Designing an antibody Fv against a DUF2249 protein

The target is a DUF2249 domain-containing protein from Betaproteobacteria: MSPRDLRGLVPPEPMEIILDDVDNGSSGQQLTYVLPHFPGPLIPLLQQRKVSFDSEMLPDMSGVVLKLVLP

The starting Fv, with heavy (HC) and light (LC) chains each numbered sequentially: VH: EVQLVESGGGLVKPGGSLRLSCAASGFTFSSYYMHWVRQTPEKRLEWVATINKGGSYTYFPDSVKGRFTISRDNAKNSLYLQMNSLRAEDTAVYYCARGANEDDFYGDYGLDVWGQGTTVTVSS VL: DIVMTQTPLSLSVTPGQPASISCKSSQRVSKYDLPTYLNWYLQKPGQSPQLLIYYVSDRFSGVPDRFSGSGSGTDFTLKISRVEAEDVGVYYCMQSFYTPYTFGGGTKVEIK

A model of the two together, with the target as the first chain:
């Protein structure tokens, strides 16, 4: 599944979109996003929801790929 | 002293163009999202444009999208608004404003510094 | 677009008396664990707007504690516990959660 690029959205819209997808998603669902930088404030919220996550810098350093697995 | 100073306003006919400038001083300009907000003759405030720190992303309401362009030159501490295809309803005082935030992912919590404004009048 | 409706349109207040301004949004300006992006500004006569309150109730630096914000959902209130002469001007609420960012129509406060 192609990552959803959120870099064109003005904050806090990327966070709203991710939390909406997480709260309304299915167990085991994988979600992938591209963000302009590491989403520090989101991490405690994902941990509270027991979401598994991993992040990786894009090769051109233009952003971060965030991968989530819903519990 | 943190300061924003707008310039470039004036009288223009419908269909014309103007370029507004905003000179920033007293803070690290490249660390802030910047905005343009206009105030109509009826004293209504309207958001006009936002630009991110590096200038790579820009945001507009539908009322000006396609006609207005926002840009910045971080080396010159300057913000710009290019206004094309001007209409009578674009008549306003145009303010540049600095976004305040504690974390970029949450975005700006408000507009904490405003310039004095520059007046644009679009009239036959 | 989110419509921000302010009431009243104007207020005349005896010095030292309280004032209350209402701002109602056409939909919620928050979601989930995010803050509520509701701001208040004052534009004094002949000046540009200045930030008073953000996140519904947080006073911006230097704003006197006679200014307080409250509200939830779609209903928000700015209160001035004792109006002073320097509080005269037009007050605006603003939401900055969904683009386009939108302002209320303004409430003029004056001394009688």

All structures and changes in binding described here are computed, not measured.

1. Should we worry about combining HC G to S at position 107, LC L to I at position 34 and LC S to G at position 96? Yes, binding is predicted to worsen. LC L34 rests against target M15 and E16, while the other two residues only graze target prolines. The variant cannot be placed reliably, so the cause is unclear. The starting design remains the incumbent, the best so far, on which each step builds.

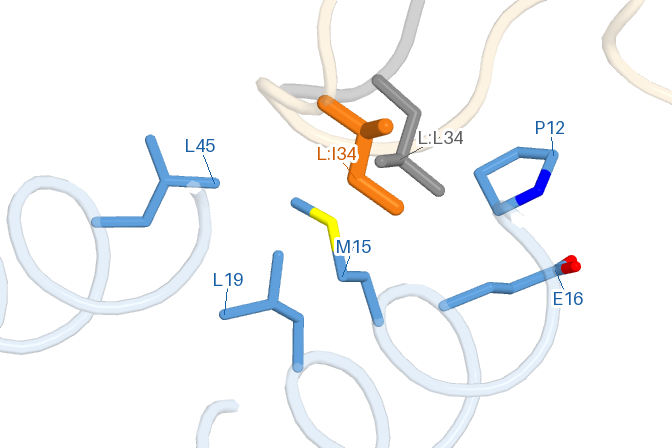
LC L to I at position 34 near target P12, M15 and E16, with the old side chain gray, the new one orange and target residues blue. Here and below, any dashes link polar atoms that lie close in one sampled model; the text goes by what most predictions agree on, which may be fewer bonds.

2. After LC K to R at position 31, does the antibody bind more or less tightly? Less tightly, the prediction says. LC K31 forms salt bridges with target E16 and D20. Arginine keeps the charge, so its bulkier tip may fit poorly here, though there is no dependable pose to check.

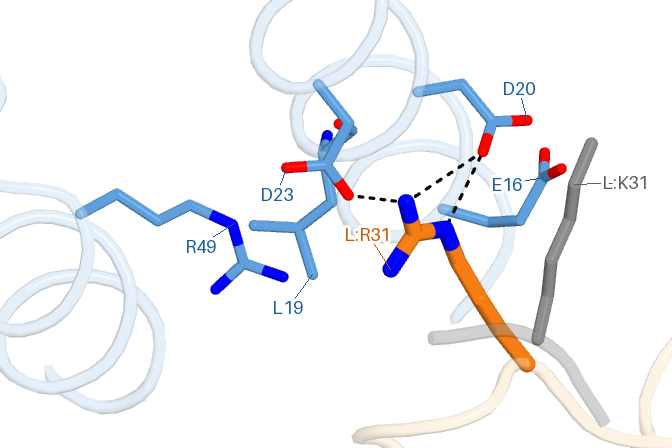
LC K to R at position 31 beside target E16, D20 and D23.

3. Is HC Y to E at position 57, with HC G to T at position 107, beneficial? No, it is predicted to be detrimental. The pair removes a ring lying against target R7 and G8 and adds bulk near target P11. With no trustworthy pose, either could be responsible.

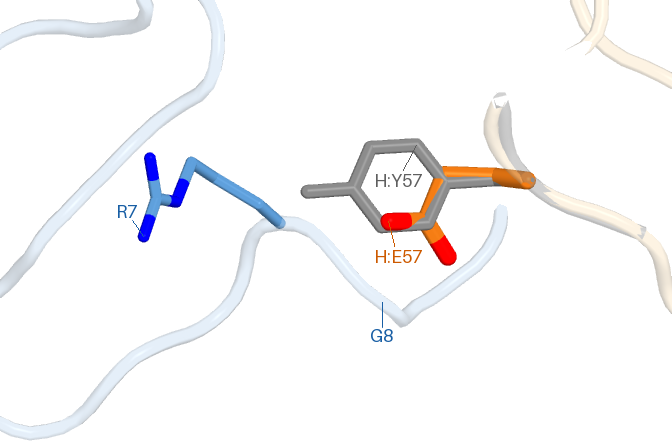
HC Y to E at position 57, overlaid on the earlier design's pose, near target R7 and G8.

4. How does HC Y to F at position 57, plus LC D to F at position 33, compare with the incumbent? Its predicted affinity falls short. LC D33 touches target L45 and forms a salt bridge with target R49, a bond phenylalanine cannot make. That may matter more than the lost tyrosine hydroxyl, but the new pose is uncertain.

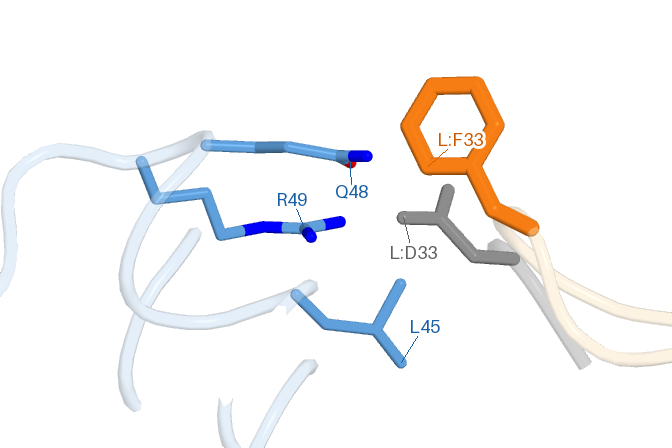
LC D to F at position 33 beside target L45, Q48 and R49.

5. Would the variant with HC Y to L at position 106 bind the target better or worse than the incumbent? Better, by prediction, and this becomes the incumbent. Both side chains sit against target M15 and P41, so the contacts do not explain the gain. The smaller leucine may simply fit this nonpolar patch more comfortably.

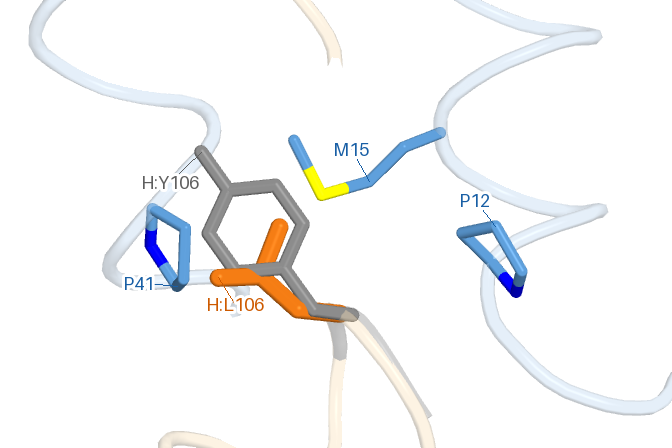
HC Y to L at position 106 near target P12, M15 and P41.

6. Might LC Y to L at position 32, with LC F to M at position 97, wreck binding? No, predicted binding is about the same, and the incumbent stays. LC Y32 contacts target L19, D20 and D23, hydrogen bonding to D20, whereas leucine only brushes target L19 and R49. Methionine keeps target E16 but loses P12. Neither ring seems essential, although new contacts elsewhere may compensate.

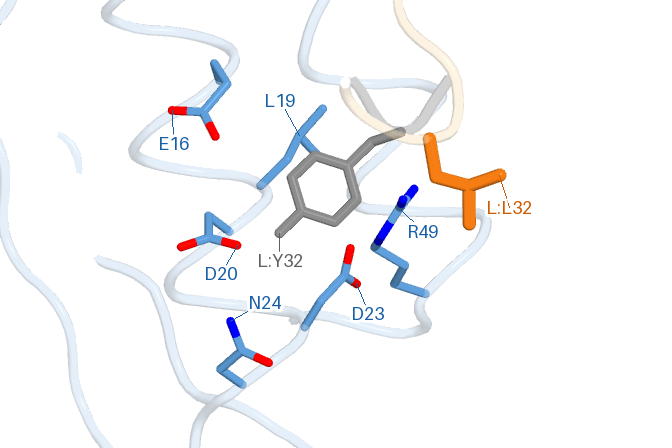
LC Y to L at position 32 near target L19, D20, D23 and R49.

7. After HC Y to T at position 57, HC Y to Q at position 59 and LC F to A at position 97, is binding tighter or looser? Looser, as modelled. HC T57 loses target R7, HC Q59 loses target L9, and LC A97 loses target P12 and scarcely reaches E16. Removing three rings at once probably sacrifices too much packing.

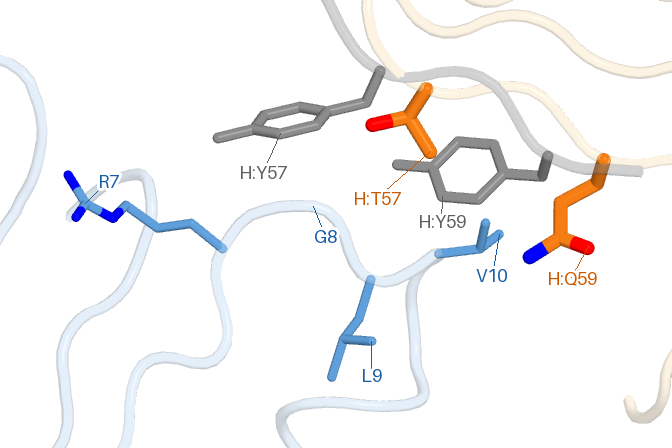
HC Y to T at position 57 and Y to Q at position 59 along target R7 through V10.

8. Does HC Y to P at position 57, with LC Y to T at position 101, help? No, predicted binding is far worse. HC Y57 lies against target R7 and G8, while LC Y101 skims target V10 and P11. Proline could distort its loop, but no reliable pose emerges to show it.

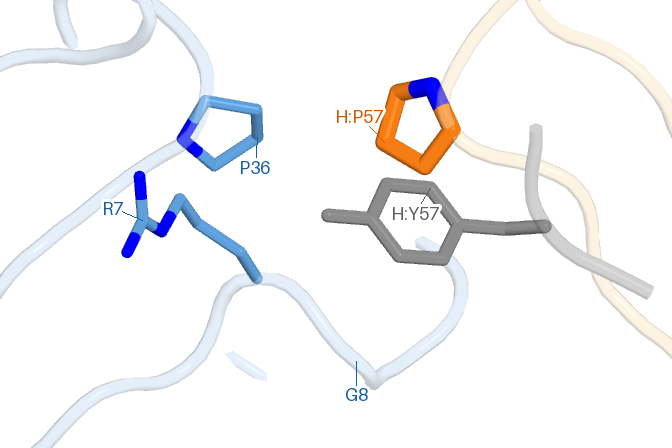
HC Y to P at position 57 near target R7, G8 and P36.

9. How does LC K to R at position 31 compare now that the incumbent carries HC L106? It again falls short in predicted affinity. Arginine trades salt bridges with target E16 and D20 for one with D23, hydrogen bonds to the target L19 backbone and approaches the positive target R49. Meanwhile LC Y32 loses target L19 and D20, suggesting that the two neighbours compete for room.

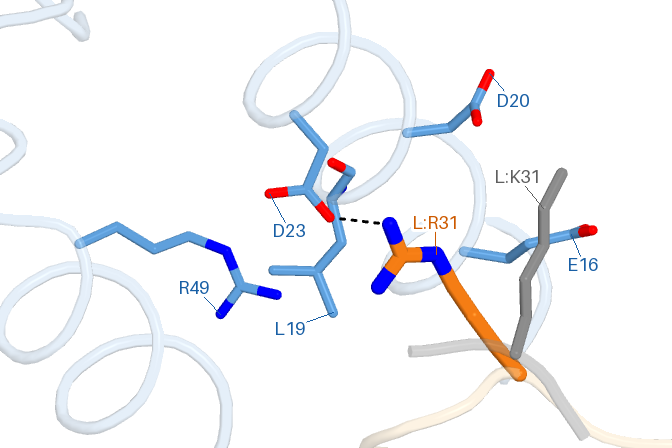
LC K to R at position 31 among target E16, L19, D20, D23 and R49.

10. Would a variant with HC Y to D at position 57, HC Y to W at position 59 and LC Y to H at position 98 bind better or worse? Better, the model predicts, and all three are carried forward. HC W59 keeps the packing against target L9 and V10 and adds a hydrogen bond to the G8 backbone. LC H98 turns a glancing contact with target E16 into packing and a hydrogen bond. HC D57 touches only target G8. The new bonds plausibly help, though this step cannot divide the credit.

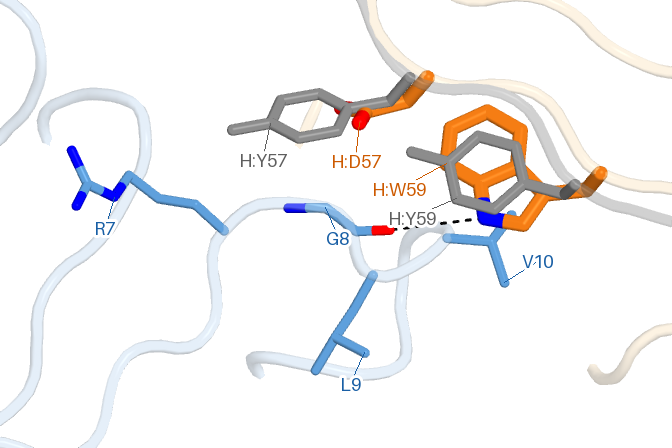
HC Y to W at position 59 and Y to D at position 57 along target R7 through V10.

11. Is LC K to R at position 31, with LC Y to K at position 32, cause for worry? No, it is expected to enhance binding, and both join the incumbent. LC R31 lies against target E16 and L19 and forms salt bridges with both D20 and D23. Arginine alone loses in steps 2 and 9, so removing the adjacent tyrosine may give it room, though the background has also changed. Both new residues sit near target R49, and any repulsion is apparently tolerated.

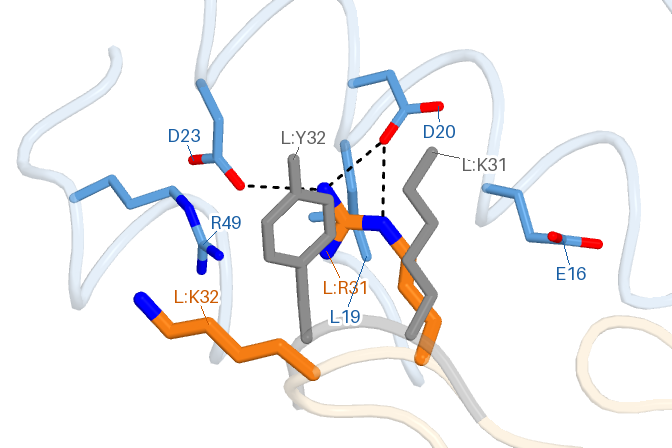
LC K to R at position 31 and Y to K at position 32 near target D20, D23 and R49.

12. After HC G to I at position 107, LC D to V at position 33 and LC H to R at position 98, is the hold stronger or weaker? Much weaker, by prediction, with no credible pose. Valine cannot form the salt bridge to target R49, the histidine bonded to target E16 is gone, and isoleucine may crowd target P11. Any of these could contribute.

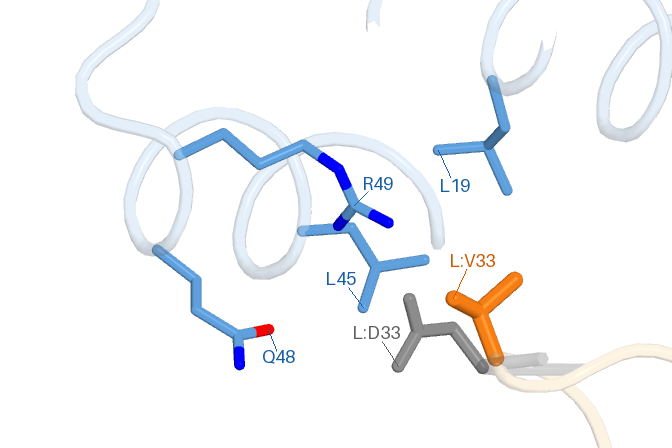
LC D to V at position 33, overlaid on the earlier design's pose, near target L45, Q48 and R49.

13. Can HC L to K at position 106 be called beneficial? No, it is computed to weaken binding. Leucine presses against target P41, while lysine only grazes it and target P11, P12 and M15. A charged tip probably suits these nonpolar surroundings poorly.

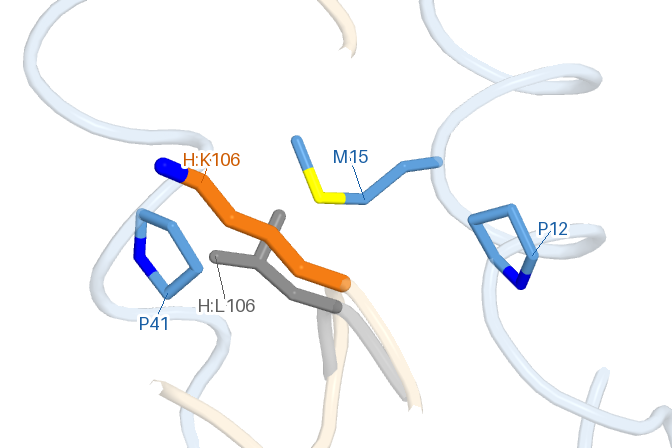
HC L to K at position 106 near target P12, M15 and P41.

14. How does LC H to Y at position 98 measure up to the incumbent? Its predicted affinity is lower. This reversal isolates one replacement from step 10 and favors histidine in the current design. Both residues touch and hydrogen bond to target E16, so the contacts leave the preference unexplained.

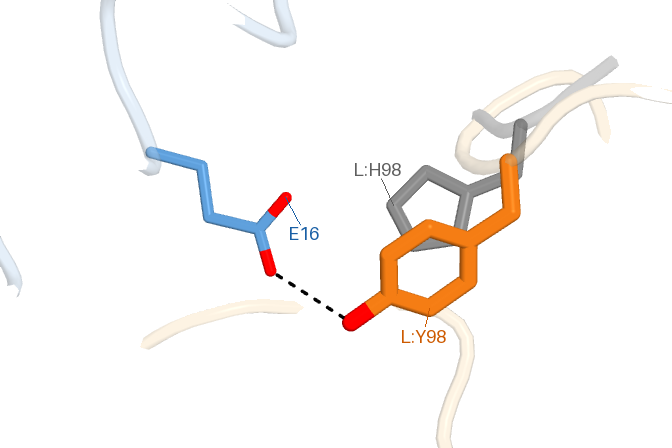
LC H to Y at position 98 beside target E16.

15. Would a variant with LC D to N at position 33 and LC T to Y at position 99 bind better or worse? Far worse, in the prediction, and the pose is unresolved. Asparagine keeps roughly the shape of aspartate but lacks the charge that pairs with target R49. Tyrosine might also be too large where LC T99 meets target V10.

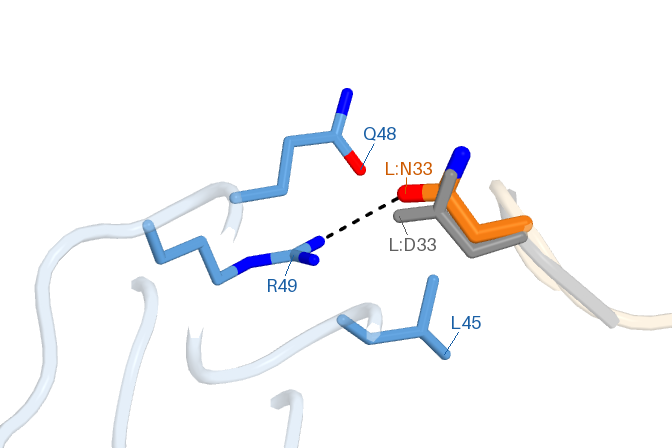
LC D to N at position 33 beside target L45, Q48 and R49.

16. Should HC W to T at position 59, with LC H to N at position 98, concern us? Yes, binding is predicted to drop sharply. Threonine keeps target V10 but loses L9 and the G8 backbone bond. Asparagine still hydrogen bonds to target E16 but no longer packs against it. Both sites may need more surface than these small side chains offer.

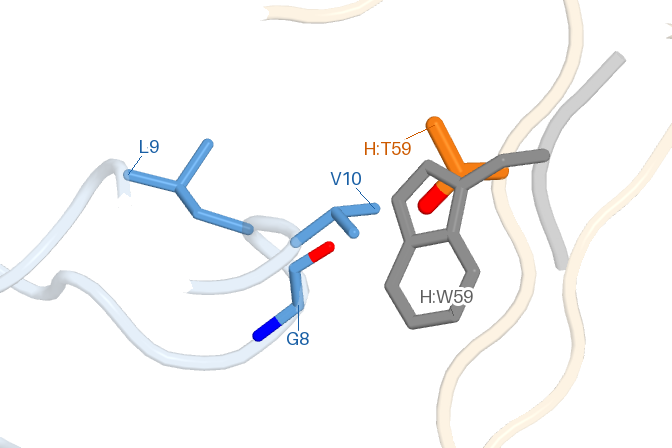
HC W to T at position 59 near target G8, L9 and V10.

17. After HC W to Y at position 59 and LC D to N at position 33, does the antibody bind more or less tightly? Far less, as computed, and without a reliable pose. The tryptophan bonded to target G8 is gone, as is the charge facing target R49. Sharing a replacement with step 15 casts suspicion on LC N33, though it is never tested alone.

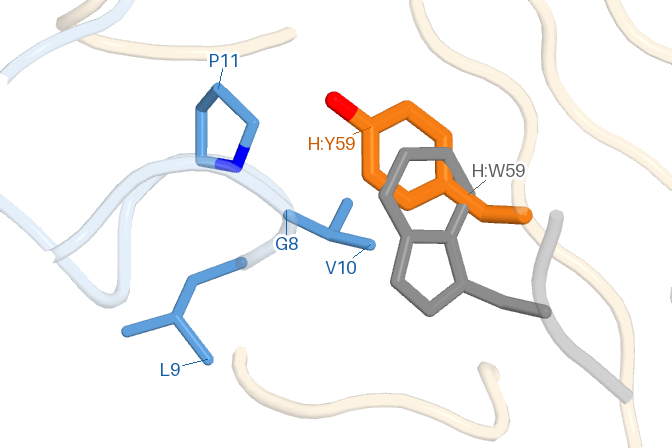
HC W to Y at position 59 along target G8 through P11.

18. Does HC L to D at position 106 benefit binding? No, it is predicted to be strongly detrimental. Aspartate still contacts target P41, but burying a charge against a nonpolar surface likely costs it water without supplying a partner. Together with step 13, this argues against either charge here.

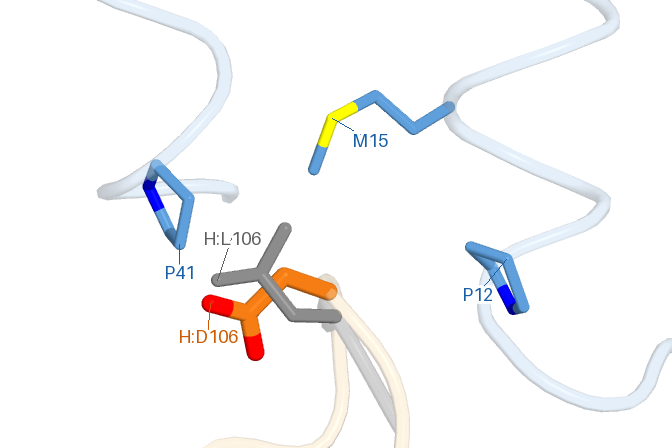
HC L to D at position 106 near target P12, M15 and P41.

The best design is the incumbent from step 11, carrying HC D57, W59 and L106 and LC R31, K32 and H98. It is predicted to bind far better than the start, with a confidently modelled interface: VH: EVQLVESGGGLVKPGGSLRLSCAASGFTFSSYYMHWVRQTPEKRLEWVATINKGGSDTWFPDSVKGRFTISRDNAKNSLYLQMNSLRAEDTAVYYCARGANEDDFLGDYGLDVWGQGTTVTVSS VL: DIVMTQTPLSLSVTPGQPASISCKSSQRVSRKDLPTYLNWYLQKPGQSPQLLIYYVSDRFSGVPDRFSGSGSGTDFTLKISRVEAEDVGVYYCMQSFHTPYTFGGGTKVEIK

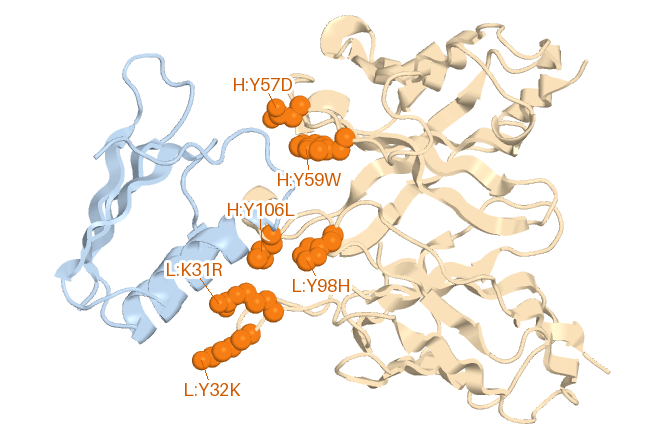
The final complex, with the target pale blue, the binder pale orange and side chains that differ from the start as orange spheres.

On the target's nonpolar patch around M15 and P41, the predictions favor leucine at HC 106 over tyrosine or a charged residue. Its neighbour HC F105 packs broadly there, though it is never varied. They also favor designs with tryptophan at HC 59, covering target L9 and V10 and bonding to G8, and histidine at LC 98 against target E16. Along the target's helices, they favor complementary charges: LC R31 facing target D20 and D23, when accompanied by LC K32, and LC D33 facing target R49.

The predictions argue against charge at HC 106 and against LC R31 beside LC Y32. Every variant that removes the acid at LC 33, puts a small polar residue at HC 59 or enlarges HC G107 also fares worse, although those replacements always come with others.